Substitutions in a minibinder against an HTH myb-type domain-containing protein

The target is an HTH myb-type domain-containing protein from Actinospicaceae.

Target sequence: MSRTVQDDRPRTAGWVRVRLTAPQDPSGPRGVSLTEGELVLRADRVAVDEGALVFLCSDEVVFQLDRRYFRSMAWFVDRPTFAEWLRSRRKQYPNSHTRWSTEERDQLATELSGGHSWQRIADVHGRTIHAVQREAVKDGLVTADAFPRPGVI

Starting minibinder sequence: MEIDLKDLVEKALEELDDDEIYVIGFELTPSDDDPNLIEYAKVVVAYVNSDGDVELEEFVVRLN

The two are predicted to dock like this:
Amino acid sequence: MSRTVQDDRPRTAGWVRVRLTAPQDPSGPRGVSLTEGELVLRADRVAVDEGALVFLCSDEVVFQLDRRYFRSMAWFVDRPTFAEWLRSRRKQYPNSHTRWSTEERDQLATELSGGHSWQRIADVHGRTIHAVQREAVKDGLVTADAFPRPGVI
Amino acid sequence: MEIDLKDLVEKALEELDDDEIYVIGFELTPSDDDPNLIEYAKVVVAYVNSDGDVELEEFVVRLN
């Protein structure tokens, strides 16, 4: 029996840096430092309930924090690394994230003037459609208003 | 509410619609109006620009 039926959706865990604060306490002891702190933990989920944040990893509670002490958190996705991710992208898009030479930029301009579709241009350059569109905007060949998400570079 | 990191990454990638961008992570803060609610995540992403340099950008994704 080589396999069972299962929903094997991979979990994505990451490192969470939780920034803490003390609640405001006008009667706090004079010699006690109510300093902000940080803690680092690994989590794939956070439940935000009335009064608390509950951090989970693999369905186990790893930390619970009273909301009053919660200031913010930064949640870092750590797999794959940027280098690993880039290597994988270049299997499909050989020129992904490589420098645009003057010659390649001139070729892009010629292709746009010639009325080539974005898909055809992307295929010729070994890049994604978004990559060639982004370069076209940067080179002044089209305006950013031509694309659905103009705030993303 | 419950925030799952995988779902958050998938939502950010859908909103970006840009497979040239690497998601580094998220910054989450409580809502000013309801501290039991986190309405938005600030997404930090990386890409390589046309000069070959890594750049960081931020944008906001709604969680609901």
């Amino acid at each position: 029996m080589s396999r069972t039926v299962q929903d094997d959706r991979p979990r994505t865990a990451g490192w969470v840096r939780v920034r803490l604060t003390a609640p405001q306490d006008p009667s706090g002891p004079r010699g006690v430092s109510l300093t902000e702190g940080e803690l680092v933990l690994r989590a794939d989920r956070v439940a935000v309930d009335e009064g608390a944040l509950v951090f989970l990893c693999s369905d186990e509670v790893v930390f619970q924090l009273d909301r009053r002490y919660f200031r913010s958190m930064a949640w870092f996705v750590d797999r794959p690394t940027f280098a690993e991710w880039l290597r994988s992208r270049r299997k499909q898009y050989p020129n992904s994230h490589t420098r645009w030479s003057t010659e390649e930029r001139d070729q892009l301009a010629t292709e746009l003037s010639g009325g080539h579709s974005w898909q055809r241009i992307a295929d010729v350059h070994g890049r994604t459609i978004h990559a060639v569109q982004r370069e076209a905007v940067k080179d002044g060949l089209v305006t950013a208003d031509a694309f659905p998400r103009p705030g993303v570079i | 509410m419950e925030i799952d990191l995988k779902d958050l990454v998938e939502k950010a990638l859908e909103e970006l619609d840009d497979d040239e961008i690497y998601v580094i992570g998220f910054e989450l803060t409580p809502s000013d109006d309801d501290p039991n609610l986190i309405e938005y995540a600030k997404v930090v992403v990386a890409y390589v620009n046309s000069d070959g340099d890594v750049e960081l950008e931020e944008f906001v994704v709604r969680l609901n």

Every structure here is computed, and every binding outcome is a prediction drawn from the modeled interface rather than a measurement.

The first design makes the substitution F26K in the binder's second strand, where Phe26 forms a backbone hydrogen bond with target Trp75. The variant looks like a far worse binder than the starting design in the prediction. The model finds no reliable placement for it. Lysine can make the same backbone bond, so the aromatic ring may be needed to support the binder's fold.

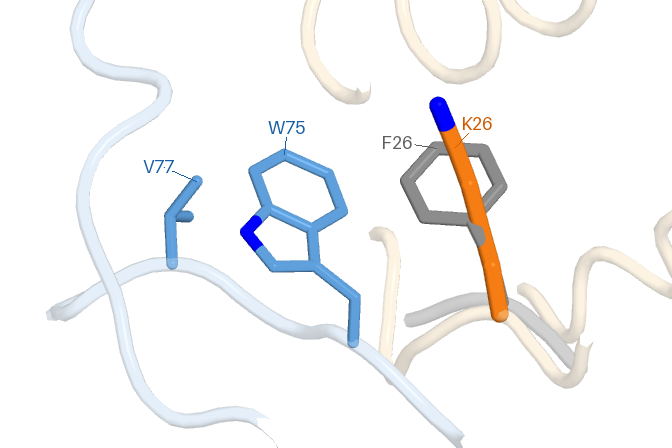
F26K near target Trp75 and Val77, with the old side chain in gray, the new one in orange and target residues in blue. In every panel, a dashed line is a polar contact in that particular model; a bond that most other predictions lack is treated as absent in the text.

The next design combines E20L and Y22F. The binder's loop residue Glu20 hydrogen-bonds with target Ser96, His97 and Thr128, while its Tyr22 bonds to the backbone of target Pro80 and lies against Thr81, Phe82 and Trp85. This variant is predicted to bind far worse than the starting design. Its position on the target is uncertain. Both substitutions remove hydrogen-bonding groups, a plausible cost that cannot be divided between them.

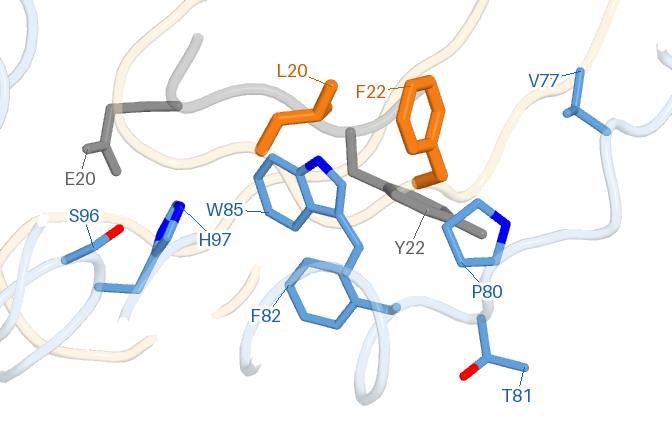
E20L and Y22F laid onto the earlier pose, with target Pro80, Phe82, Trp85, Ser96 and His97.

Next come I3L and L16A. In the binder's first strand, Ile3 pairs with the backbone of target Val46 and touches Trp75; the binder's helical Leu16 has no steady target contact. Carrying both, the binder is predicted to form a stronger interaction than the starting design. Leu3 keeps the backbone bond but loses the Trp75 contact, Ala16 stays clear of the target, and binder Lys6 gains a hydrogen bond to the backbone of target Arg9. These changes do not clearly explain the gain. Both substitutions are carried forward.

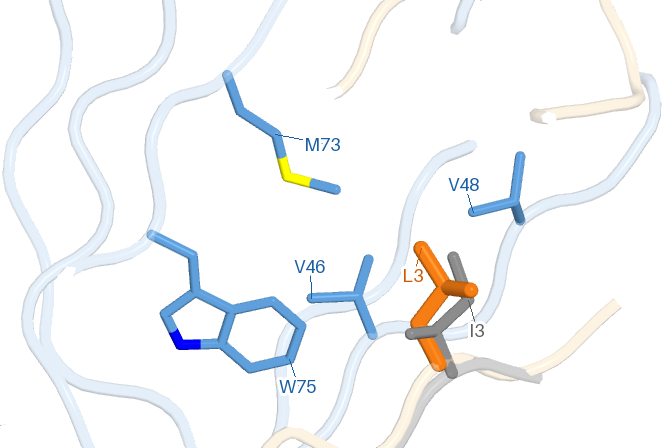
I3L beside target Val46, Val48, Met73 and Trp75.

Another design tries L3P, I21L and L37N. Binder Leu3 pairs with target Val46, while binder loop residues Ile21 and Leu37 only graze target Trp85 and Arg67, respectively. The trio pushes predicted binding far below the best design so far. No dependable complex emerges. Proline lacks a backbone NH and disrupts strand pairing, making L3P a likely, though untested, cause.

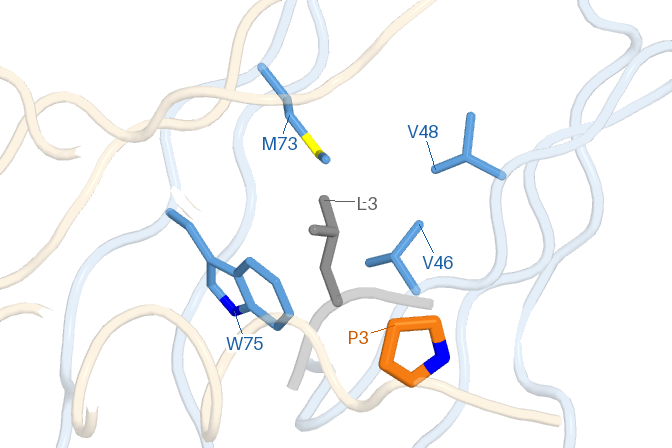
L3P laid onto the earlier pose, among target Val46, Val48, Met73 and Trp75.

E20Q is tested alone, changing the binder glutamate that hydrogen-bonds with target Ser96, His97 and Thr128. The predicted binding outlook is much poorer than for the best design so far. The model cannot settle on a binding arrangement. Glutamine is nearly the same size but neutral, which suggests that this site favors the carboxylate's charge or its ability to accept hydrogen bonds through both oxygens.

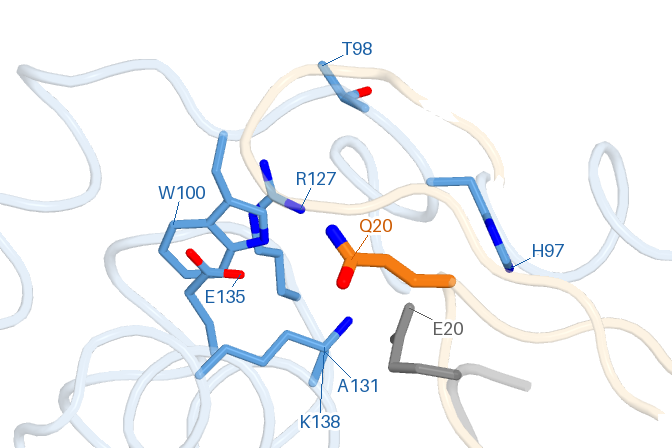
E20Q with target His97, Trp100, Ala131, Glu135 and Lys138.

The following design pairs L3K with E27D. Binder Leu3 bonds to the backbone of target Val46, and binder Glu27, in the second strand, brushes target Met73 and Ala74. The variant looks like a far worse binder than the best design so far in the model. Its placement is unreliable. Lysine brings charge near hydrophobic target residues and aspartate is a poor strand former, so either could contribute.

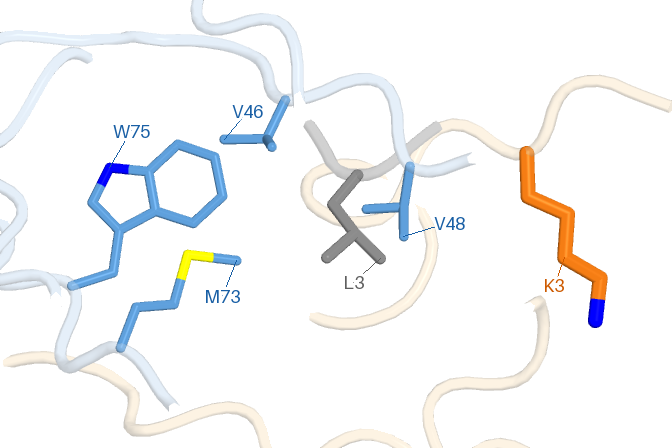
L3K laid onto the earlier pose, near target Val46, Val48, Met73 and Trp75.

D4E and F59V alter the binder's first and fourth strands. Asp4 rests against target Arg45, and Phe59 lies just within reach of target Gly151. This variant is predicted to bind far worse than the best design so far. Yet Glu4 forms a salt bridge with target Arg45, Val59 meets target Pro150, and binder Glu57 pairs with target Arg149. Binder Lys6 loses its bond to target Arg9, but the contacts do not account for so large a drop.

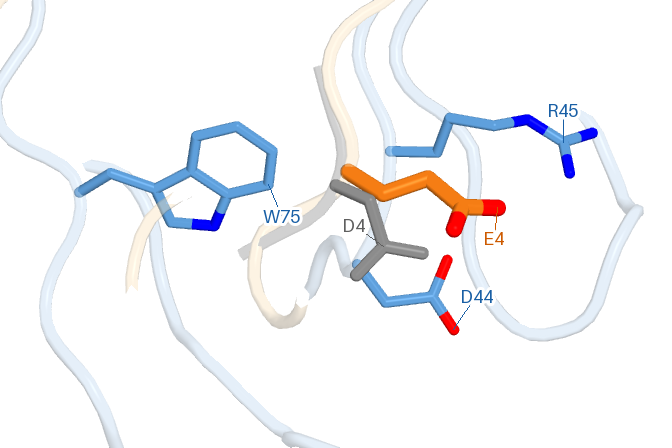
D4E beside target Asp44, Arg45 and Trp75.

Now L5Y accompanies E20L. At the start of the binder's helix, Leu5 touches target Thr12, Ala13, Trp75 and Val77 and bonds to the backbone of Asp44; binder Glu20 bonds to target Ser96, His97 and Thr128. With these substitutions, the modeled interaction is weaker than that of the best design so far. Tyr5 keeps the leucine's contacts. Leu20 lies against target Arg89, Tyr93 and Thr128 and keeps a backbone bond to His97, but cannot make side-chain hydrogen bonds. That loss is the likelier cause, given the result of E20Q.

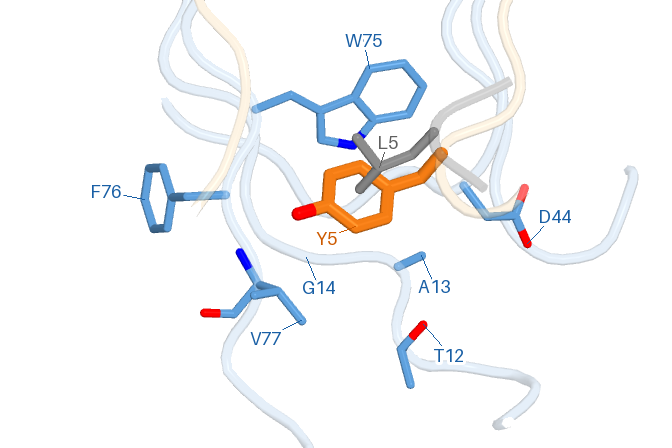
L5Y among target Thr12, Ala13, Asp44, Trp75 and Val77.

A46K changes an alanine in the binder's third strand that has no steady contact with the target. It pushes predicted binding above the best design so far. Lys46 reaches target Phe82, and binder Asp51 gains a salt bridge with target Lys138. The long hydrocarbon portion of lysine probably covers aromatic surface that alanine cannot reach. A46K is carried forward.

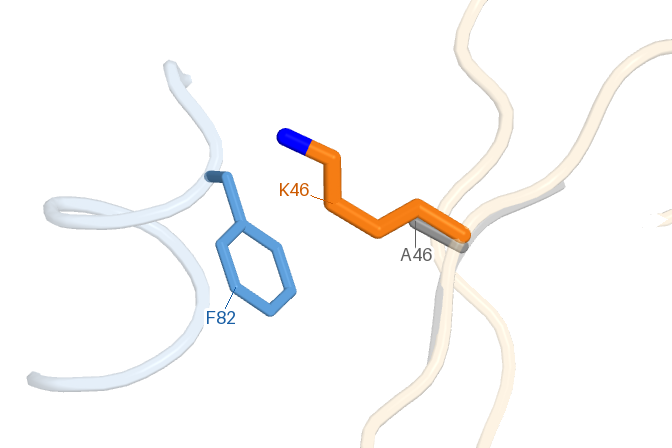
A46K next to target Phe82.

The next design combines K6D, V48I and S50G. The binder's helical Lys6 touches target Thr12 and sits near the like-charged Arg9. Its Val48, in the third strand, contacts target Phe82 and His97, and its loop residue Ser50 bonds to the backbone of target Trp100 and to Glu135 and Lys138. The predicted outlook is better than for the best design so far. Asp6 hydrogen-bonds with target Thr12, and Ile48 keeps the valine's partners. Gly50 gives up the serine's side-chain bonds but retains the Trp100 bond and adds a backbone bond to target Arg105. Relief of charge repulsion, fuller packing and a more flexible loop could each help. All three are carried forward.

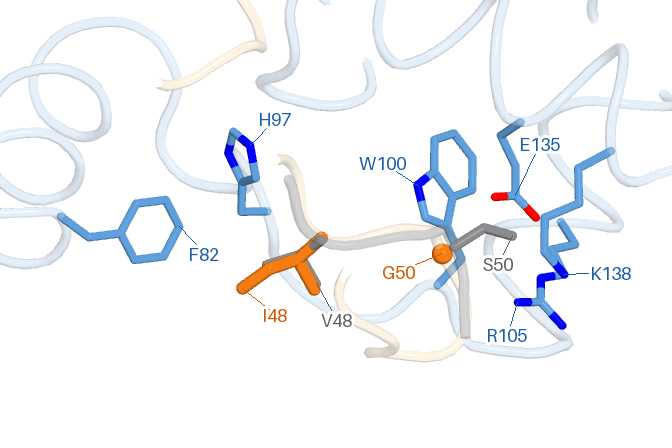
S50G and V48I with target Phe82, His97, Trp100, Arg105, Glu135 and Lys138.

Y22F, I48F and V60A follow. Binder Tyr22 bonds to target Pro80, binder Ile48 contacts target Phe82 and His97, and binder Val60 has no lasting target contact. The variant looks like a worse binder than the best design so far in the prediction. Phe22 keeps the ring contacts but loses the Pro80 bond, Phe48 loses target Phe82, and Ala60 remains uninvolved. Either loss could matter.

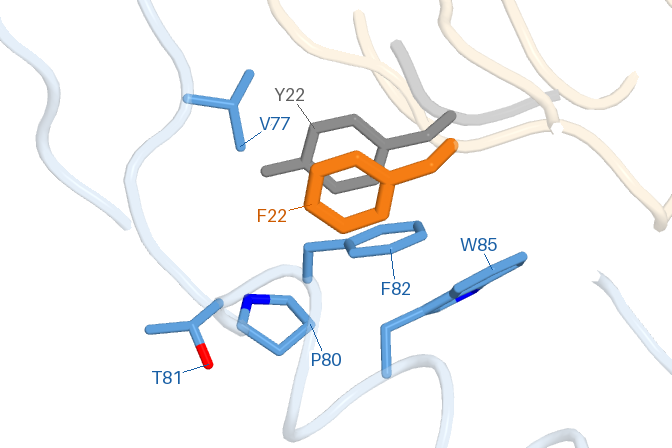
Y22F near target Pro80, Thr81, Phe82 and Trp85.

Another design carries D19S, G25F and T29Q. The binder's loop residue Asp19 hydrogen-bonds with target Arg89 and His130, its strand residue Gly25 skims target Trp75, Phe76 and Val77, and its Thr29 grazes target Arg71 and Ser72. This variant is predicted to bind far worse than the best design so far. The binder shifts: Ser19 only brushes target His97 and Lys138, Phe25 meets target Phe76, Gln29 has no steady partner, and binder Asp18 loses its salt bridge with target Arg134. New bulk along the paired strand or a weakened acidic loop may drive the move.

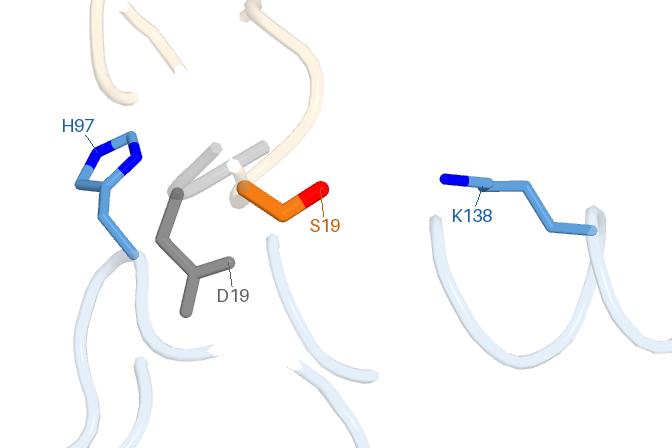
D19S with target His97 and Lys138, with the old binder laid onto the new pose.

L3K is now joined by N36D and I48A. Binder Leu3 pairs with target Val46, binder loop residue Asn36 touches target Glu50, and binder Ile48 contacts target Phe82 and His97. The modeled interaction is far weaker than that of the best design so far. Lys3 keeps the backbone bond, Asp36 loses the Glu50 contact, and Ala48 reaches only His97. Like-charge repulsion, lost packing and a lysine in hydrophobic surroundings are all possible causes.

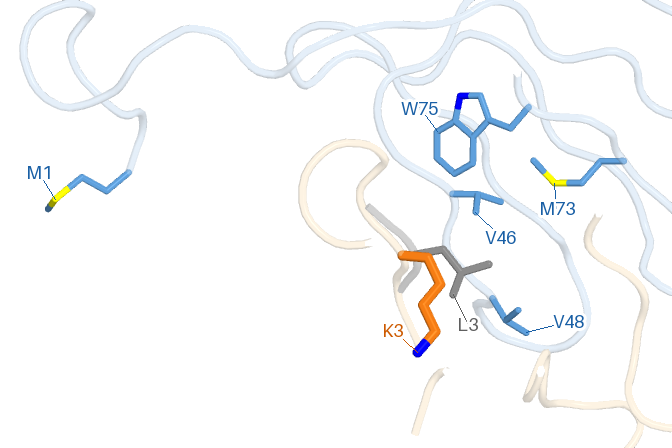
L3K beside target Val46, Val48, Met73 and Trp75.

L5I changes only the binder leucine that touches target Trp75 and bonds to the backbone of Asp44. It pushes predicted binding below the best design so far. Ile5 keeps both interactions and adds packing with target Asp44 and Val77, so the contacts do not explain the decline. Isoleucine's branch near the backbone may suit the helix less well.

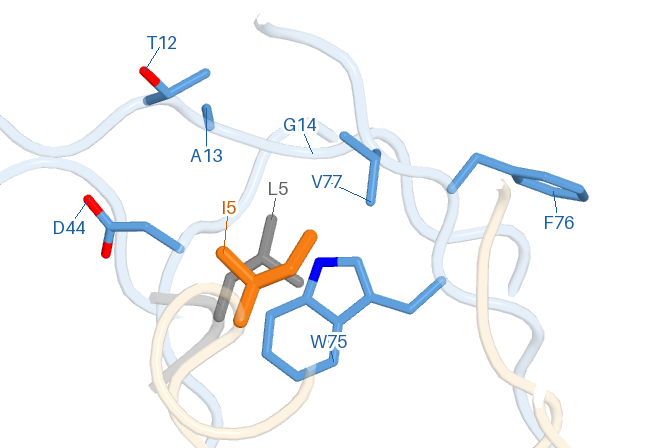
L5I among target Asp44, Trp75 and Val77.

K46M replaces the binder lysine lying against target Phe82. The predicted outlook is about the same as for the best design so far. Met46 keeps that contact, suggesting that length matters more here than charge. Lys46 stays.

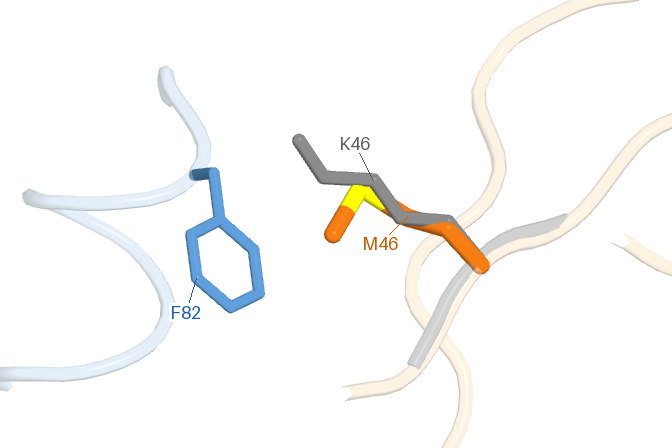
K46M next to target Phe82.

P30W, P35Q and I48Y come together next. In a binder loop, Pro30 touches target Phe70 and Pro35 grazes target Arg67, while binder Ile48 contacts target Phe82 and His97. The variant looks like a worse binder than the best design so far in the model. Trp30 spreads across target Val48, Leu53, Arg67 and Phe70, Gln35 makes only faint contacts, and Tyr48 keeps its partners, but binder Met1 loses its packing with target Val48. The tryptophan may crowd it out, or removing the prolines may loosen the loop.

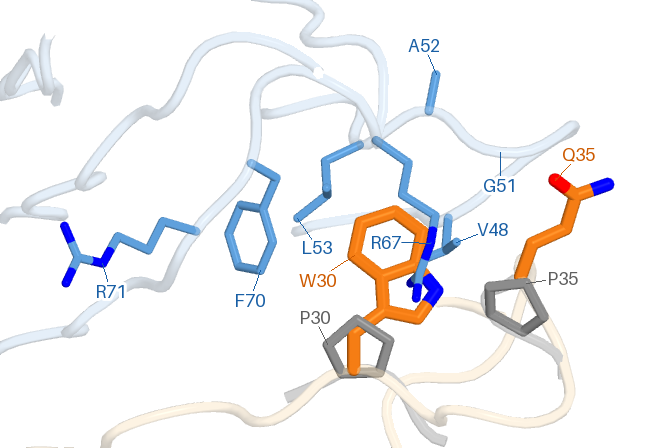
P30W and P35Q near target Val48, Leu53, Arg67 and Phe70.

The best design overall carries I3L, K6D, L16A, A46K, V48I and S50G. It has a confidently modeled interface and is predicted to bind far better than the start.

Final sequence: MELDLDDLVEKALEEADDDEIYVIGFELTPSDDDPNLIEYAKVVVKYINGDGDVELEEFVVRLN

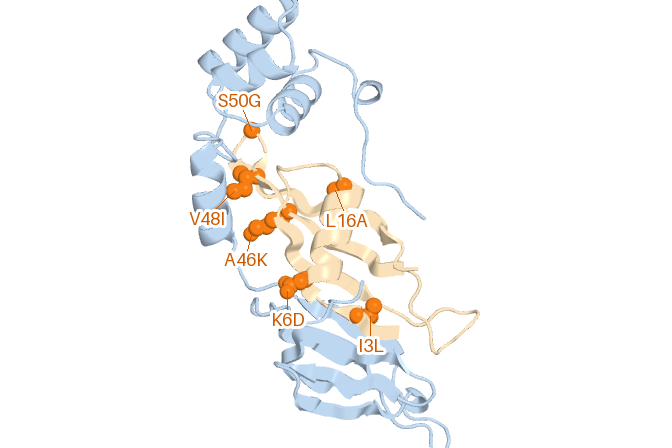
The final complex, with the target in pale blue, the binder in pale orange and side chains that differ from the start as orange spheres.

The predictions favor a binder that preserves backbone pairing with this target: binder Met1, Leu3 and Leu5 with target Val48, Val46 and Asp44, and binder Ile24, Phe26 and Leu28 with target Val77, Trp75 and Met73. Leucine suits binder positions 3 and 5, and phenylalanine suits 26. They also favor an acidic loop at binder positions 18 to 20, facing target Arg134, His130 and His97, with the clearest evidence for Glu20.

Around target Phe82, the favored binder side chains are Tyr22, a long residue such as lysine or methionine at 46, and isoleucine at 48. Binder Asp6 near target Thr12 and Gly50 near target Trp100 and Arg105 belong to the best combination, though neither is tested alone. The predictions argue against neutralizing binder Glu20, placing lysine at 26 or using isoleucine at 5. Less certainly, they disfavor proline or lysine at 3, bulk at 25, and alanine or an aromatic ring at 48. Extra contacts alone do not reliably improve predicted binding.